Biochemist: The target is a DUF5675 family protein from Prevotella.

Target sequence: MKTINITIRRVQSANESADSKMYISGRFVCDCSENVATALPVGSYHVVVDRCKQYGRKMLLVLADEDRKPCCASCKRVGEPSVNSRMPCVCPMIKPGNGVHLRSDGSIIVGERLVPGVLKQPVTTFNRLFARLKTAVERGARIVLNVEC

Starting minibinder: METEVELKYTIKKEELKIDPFNIYEFKDEDFDLEISETIKDGKAKYFIVITDKEGNLILADSEGVKIIETEESITLEASKKIIEENKKKYGIN

Structure prediction before any mutation:
């Protein structure tokens, strides 16, 4: 079984944004941001490709335990009470976004960094990342997300 | 500074692609524009990114930007004051 290690390394906090760089196998892939209020605690997580009811498609869901059912009512922020507990199937995700103050669900948005807190071309960036990871999972890989400070 | 509109950009909704993420991209001869939309408490809320053709950031943020939405279009209006405040907040030159 092949493991893909994704690392996000936090580089700054500004404008409600915890900004990071994403690496896969030590190589830079894209820039990331998280809302500081819901940013994932430092640690290791599992990433699965599974259907997200919110978007009506498969997404990259972030789970604290590989055995957890994705999009369950207990998919809280890892290590903390869920800020999204009123709706089932809301897991933190790796997804596209330009800025974090519209996102308070523990997700990691991806794109190309313009300035602290601001990303461009998030959909292009996400689609490339998603295609790579989905293909790897279809070939039997599992994905680990390492959140570093 | 007066409250005159310094930046005005109108987007026809027929040019919007169906996008499950509600992130929209537009281009004209002067600017590239990206808009993220989220519905919060029954109201649309926007985050706006405008760059020039060289990729330099001109405006980011939905705060203080006036958004006028009709059935057929979305119009963004920003005064000089709002643009200057945005530049200070995000370190734009």

Structural biologist: All structures and binding effects here are computed predictions, so experiments might show something different.

Biochemist: How would the binder substitutions I23M and E34F change the interaction?

Structural biologist: I23, in strand 3, touches target P96, P122 and V123. E34, in strand 4, hydrogen-bonds to target N98 and the Q121 backbone and lies against K120. The pair is predicted to weaken binding greatly. M23 trades target V123 for G97, while F34 only grazes N98. Phenylalanine cannot replace the carboxylate's hydrogen bonds, a likely cost, though either substitution could contribute.

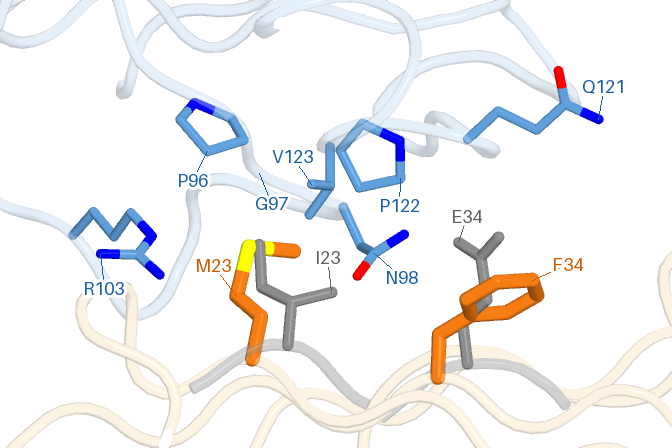
I23M and E34F near target P96, N98, Q121 and V123, with old side chains gray, new ones orange and target residues blue. Throughout, dashed lines are the polar contacts of just the one model drawn; some don't hold up in repeat predictions, and the text doesn't count them.

Biochemist: Is my colleague right that E34K with V49M binds more poorly than the starting design?

Structural biologist: E34 makes those hydrogen bonds, and V49, in strand 5, touches target N98 and V118. Yes, predicted binding is far poorer. K34 hardly reaches target N98, M49 meets V118 and K120, and binder I23 and A60 lose hydrophobic contacts. A positive charge near target K120 is probably unwelcome.

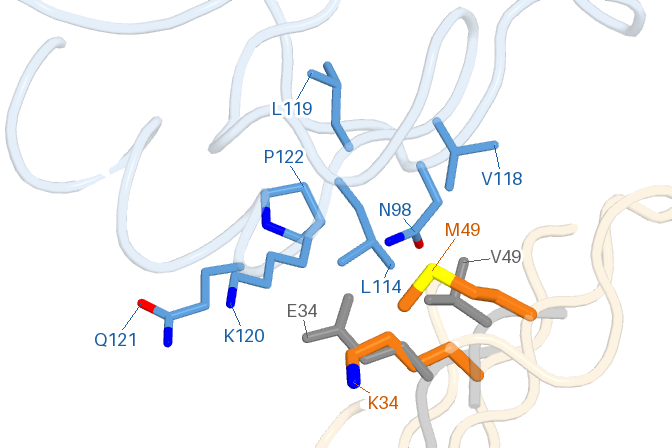
V49M and E34K beside target N98, V118 and K120.

Biochemist: Up, down or flat: binding after F47L and D61S?

Structural biologist: F47, in strand 5, covers target N98, G99, H101, L102 and V118, while D61, in strand 6, brushes H101. Down, in the prediction. L47 keeps only target N98 and G99, and S61 has no steady partner. Binder S62 gains target H101, but binder K45 and Y90 lose contacts. Leucine seems too small for this patch.

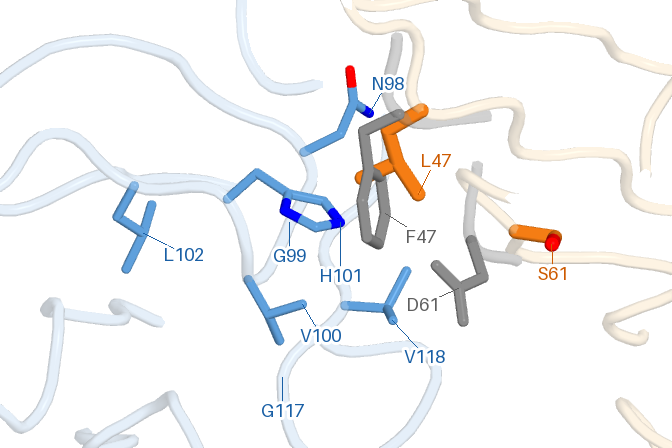
F47L and D61S with target N98, G99, H101 and V118.

Biochemist: What verdict would you give K45M?

Structural biologist: K45, in strand 5, rests against target L102. Neutral; predicted binding is flat, so lysine stays. Methionine keeps the contact, suggesting that it depends on a long aliphatic chain more than on charge.

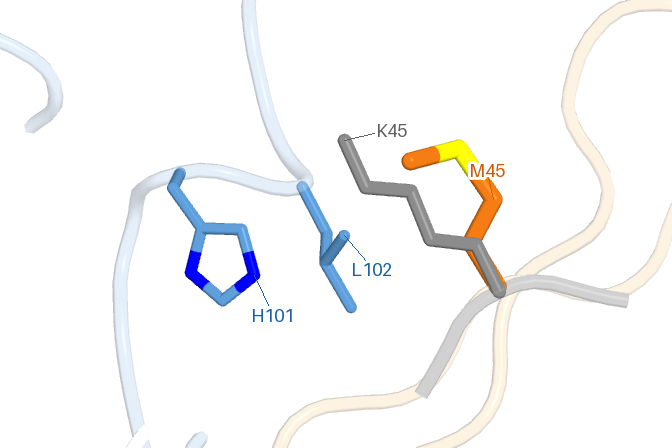
K45M beside target H101 and L102.

Biochemist: How would F21Y with E34H change the interaction?

Structural biologist: Loop residue F21 sits among target Y55, R57, M59, P96 and F126, and E34 bonds to target N98 and Q121. The pair would weaken modelled binding sharply. Y21 hydrogen-bonds to target R57 and N127, but H34 only skims N98. I suspect the missing glutamate, although this variant cannot separate the two effects.

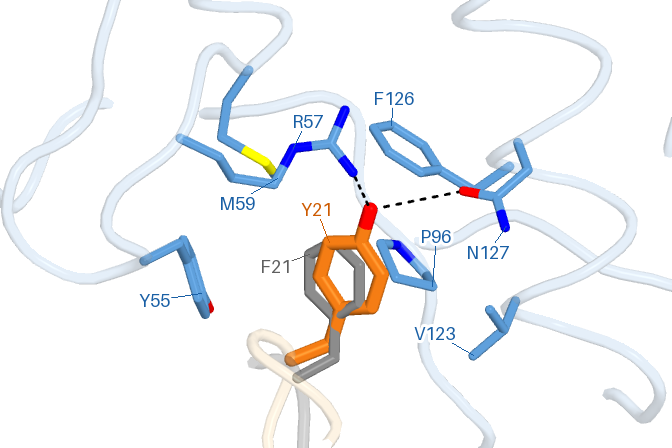
F21Y among target R57, M59, F126 and N127.

Biochemist: My colleague expects poorer binding from D28N with E34R. Do you agree?

Structural biologist: D28 lies in a loop without steady target contact, while E34 has its hydrogen bonds. Yes, computed binding is much poorer. N28 remains unengaged, R34 merely brushes target N98, Q121 and P122, and binder K45 loses target L102. Every variant replacing E34 has lost those bonds, which points to a need for its carboxylate.

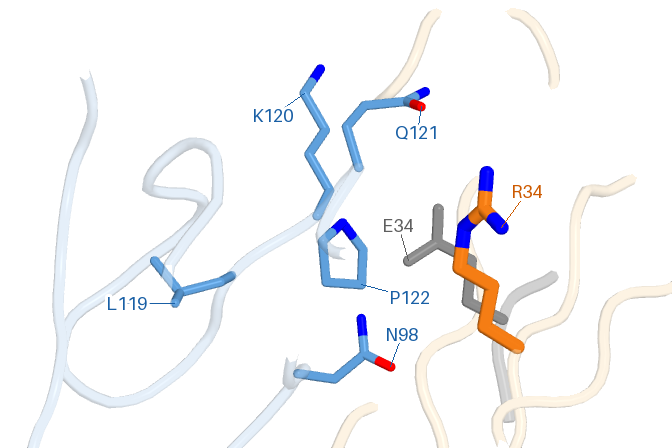
E34R near target N98, Q121 and P122.

Biochemist: Up, down or flat after A44P?

Structural biologist: A44, in strand 5, has no regular partner on the target. Flat, by prediction, and alanine stays. Proline makes no steady contact either. It often disrupts strands, but seems tolerated here.

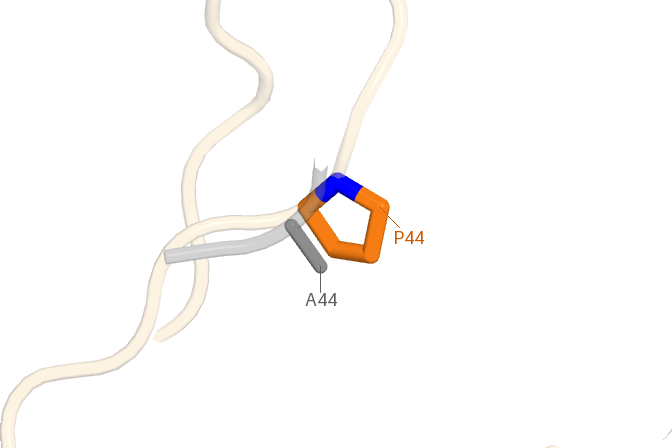
A44P, with no target residue close enough to draw.

Biochemist: What is your verdict on T51V?

Structural biologist: T51, in strand 5, lightly touches target L114. Unfavourable; predicted binding goes down. Valine sits more fully against that leucine, so the contacts don't explain the loss.

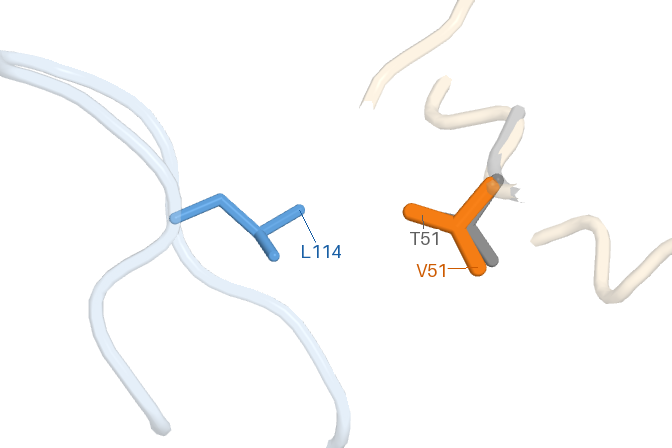
T51V beside target L114.

Biochemist: What would S36F and V49F do to the interaction?

Structural biologist: S36, in strand 4, hydrogen-bonds to target N98, and V49 touches target N98 and V118. They are predicted to weaken it severely. The variant cannot be placed reliably on the target, so its contacts are unknown. Two bulky rings may crowd the space around target N98.

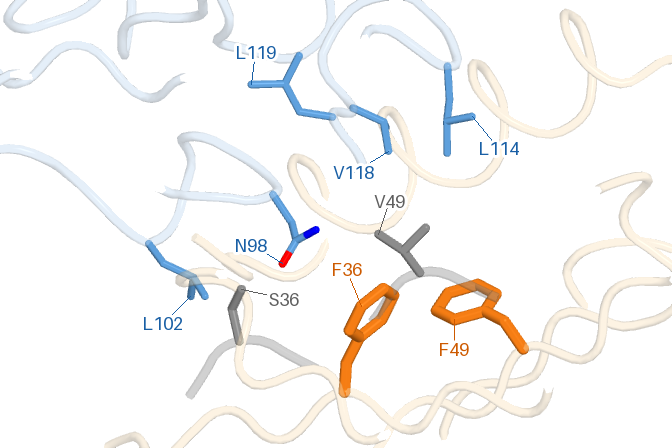
V49F and S36F laid onto the earlier design's pose, near target N98 and V118.

Biochemist: Does S36D with I92L bind more poorly, as my colleague thinks?

Structural biologist: S36 has that bond to target N98, and loop residue I92 has no steady contact. No, it is predicted to bind more strongly, and becomes the best design so far. D36 lies against target G97 and N98 and hydrogen-bonds to the N98 backbone, while L92 grazes target V115. A carboxylate suits backbone amides, making aspartate the likelier contributor, but the two arrive together.

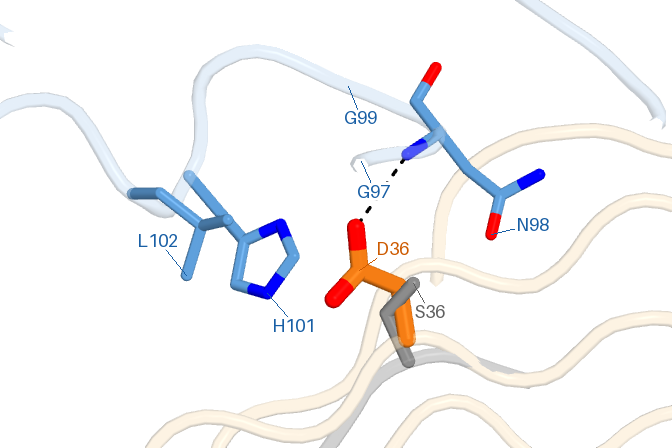
S36D beside target G97, N98 and G99.

Biochemist: Building on that, is binding up, down or flat after L57K and Y90L?

Structural biologist: Loop residue L57 touches target V115, and Y90, in the helix, covers target V115 and V118. Far down, in the prediction. The binder shifts, K57 has no steady contact, L90 keeps only target V115, and binder V49 loses target V118. These valines probably need broad hydrophobic cover.

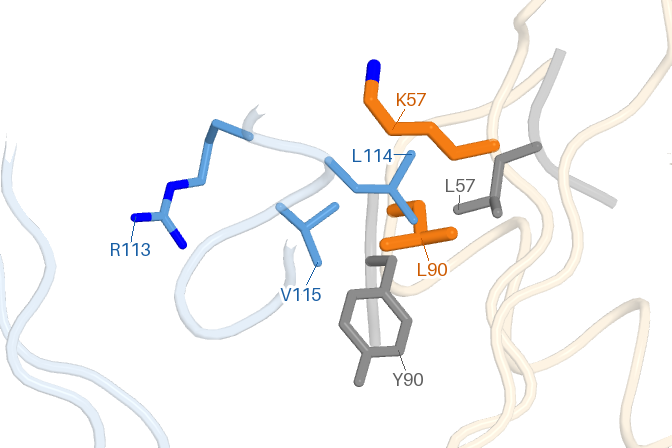
Y90L and L57K near target L114 and V115, with the old binder laid onto the new pose.

Biochemist: How would you judge E25K with F47S?

Structural biologist: E25, in strand 3, skims target V123, and F47 spans target N98, G99, H101 and V118. Very unfavourable; modelled binding drops steeply. K25 gains a hydrogen bond to target Q121, but S47 only brushes G99. As with leucine at 47, losing the ring's broad surface is the likely cost.

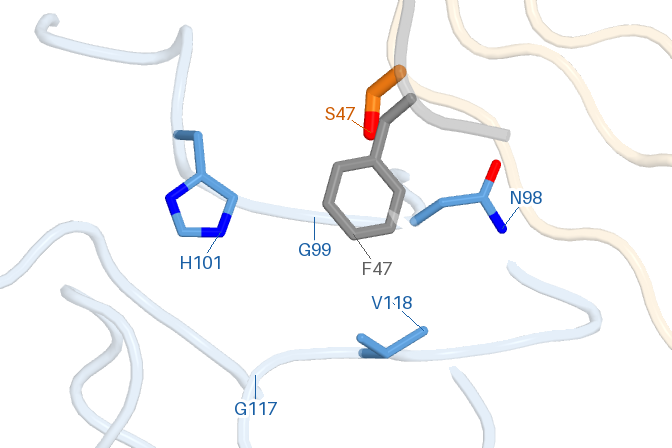
F47S with target N98, G99, H101 and V118.

Biochemist: How would F21Y alone change the interaction?

Structural biologist: F21 now touches target Y55, R57, M59, P96, V123 and F126. Tyrosine would strengthen predicted binding, and is carried forward. It keeps all but Y55 and hydrogen-bonds to target N127, while binder P20 and S62 gain target R57 and H101, respectively. The hydroxyl probably adds a polar anchor while the ring stays packed. This also suggests that E34H drove the earlier paired loss.

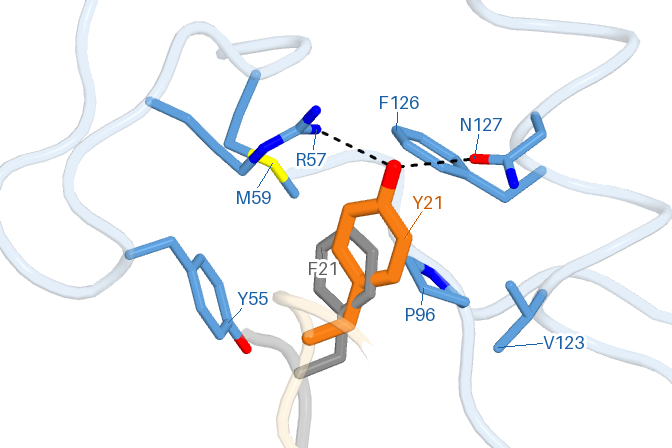
F21Y among target R57, P96, F126 and N127.

Biochemist: My colleague thinks K45R with L57Q binds more poorly than the best design so far. Your opinion?

Structural biologist: K45 touches target L102, and L57 touches target V115. The prediction agrees with your colleague. Yet both contacts persist, Q57 adds target L114, and binder K89 gains a backbone hydrogen bond with target N15. The contacts don't account for the decline, though polar glutamine may suit this greasy patch poorly.

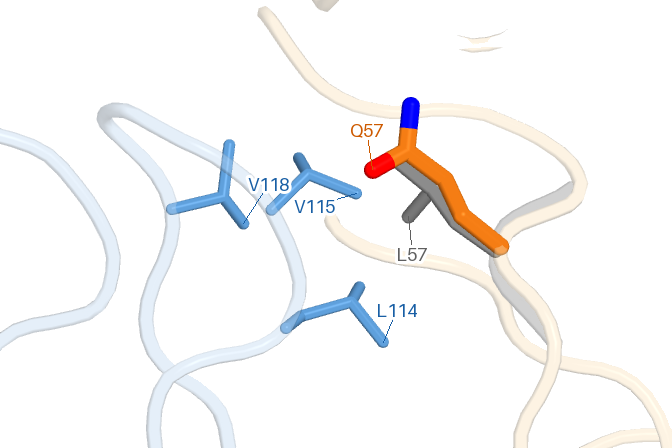
L57Q beside target L114, V115 and V118.

Biochemist: Up, down or flat with I39T and G55A?

Structural biologist: I39, in strand 4, has no steady target contact, and loop residue G55 grazes target L114. Sharply down, as computed. T39 stays unengaged, and A55 skims target L114 and K120. Binder T38 and Y90 gain contacts, while S62 loses target H101. That hardly explains so large a drop. Perhaps the binder's fold needs glycine's flexibility or isoleucine's bulk.

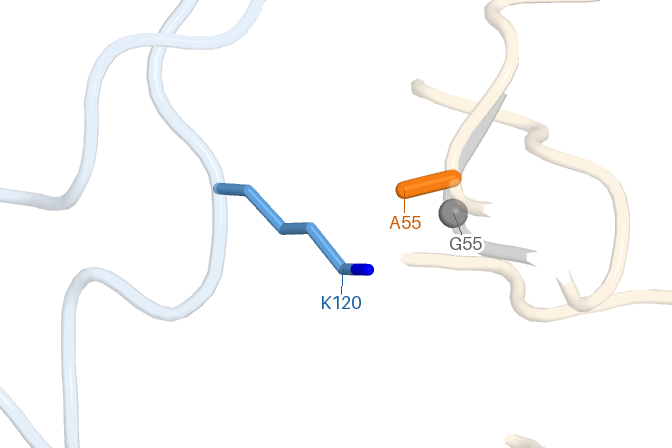
G55A near target K120.

Biochemist: What verdict would you give Y21F with D36S?

Structural biologist: Y21 hydrogen-bonds to target N127. D36 here bonds to the backbone of target N98 and G99 and forms a salt bridge with R103. Strongly unfavourable; predicted binding falls a long way. F21 loses its hydrogen bond, S36 bonds only to target N98, and binder D19, P20 and K45 lose contacts. This double reversal supports the value of those polar links, without isolating aspartate's share.

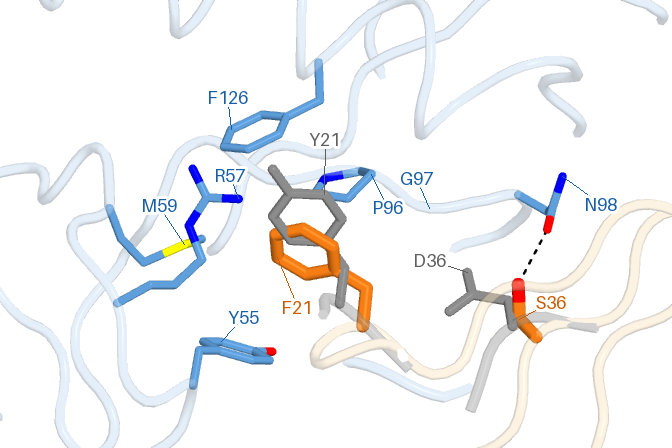
Y21F and D36S with target R57, P96, G97 and N98.

Biochemist: How would D19S and A78I change the interaction?

Structural biologist: D19, in strand 2, touches target V123, and A78, in strand 8, has no steady target partner. They would strengthen modelled binding, so both are kept. S19 still meets target V123, I78 remains unengaged, and binder V49 gains target K120. Removing a charge beside valine might help, as might isoleucine's preference for strands, but the contacts don't settle it.

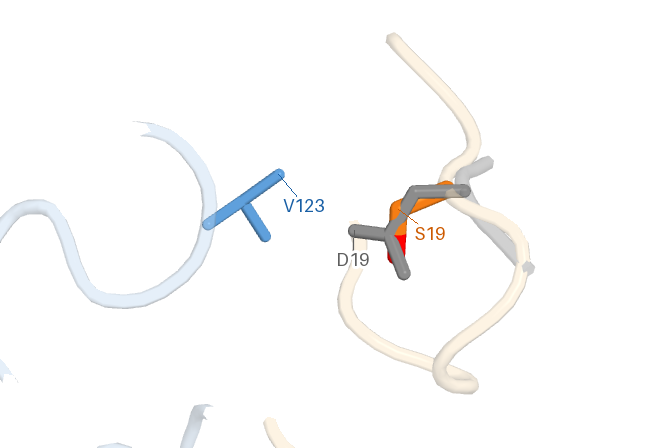
D19S beside target V123.

Biochemist: Is my colleague right to expect poorer binding from K40A?

Structural biologist: K40, in strand 4, only just reaches target L102. No, predicted binding is comparable, and lysine stays. Alanine gives up that glancing contact, which apparently contributes little.

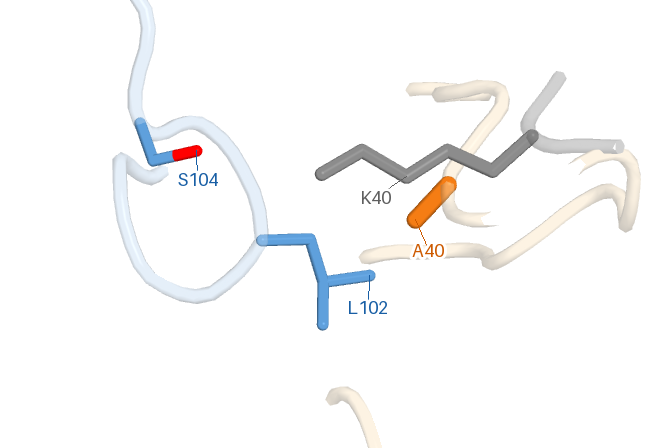
K40A near target L102 and S104.

Biochemist: Which design comes out best overall?

Structural biologist: The one carrying D19S, F21Y, S36D, A78I and I92L. It is predicted to bind far better than the start, with a confidently modelled interface.

Final sequence: METEVELKYTIKKEELKISPYNIYEFKDEDFDLEIDETIKDGKAKYFIVITDKEGNLILADSEGVKIIETEESITLEISKKIIEENKKKYGLN

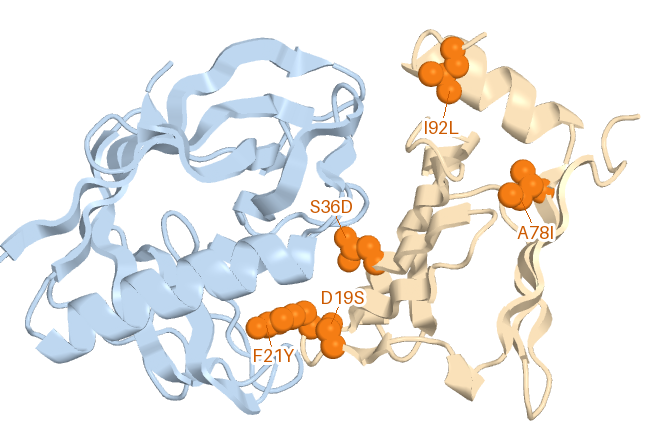
The final complex, with the target pale blue, the binder pale orange and side chains that differ from the start as orange spheres.

Biochemist: So what does this target want from a binder?

Structural biologist: The predictions favour acidic side chains around target N98. Binder E34 hydrogen-bonds to it and to the target's Q121 backbone, and joins binder D32 in forming salt bridges with target K120. Binder D36 engages the target's N98 backbone and R103.

They also favour aromatic rings at binder positions 21 and 47. Tyrosine at 21 fits among target R57, M59, P96, V123 and F126 while bonding to N127, and phenylalanine at 47 spans target N98, G99, H101 and V118. Hydrophobic side chains complete the interface, with binder I23 against target P96, P122 and V123, and binder V49, L57, A60 and Y90 over the patch formed by target L114, V115 and V118.

The changes to avoid, judging from paired substitutions, are replacing binder E34, shrinking F47, putting bulky rings at both 36 and 49, and making 57 polar. Binder I39, T51 and G55 are also best kept, for less clear reasons, whereas K40A, A44P and K45M appear tolerated. Extra contact alone does not reliably improve predicted binding; the chemistry needs to suit the patch it meets.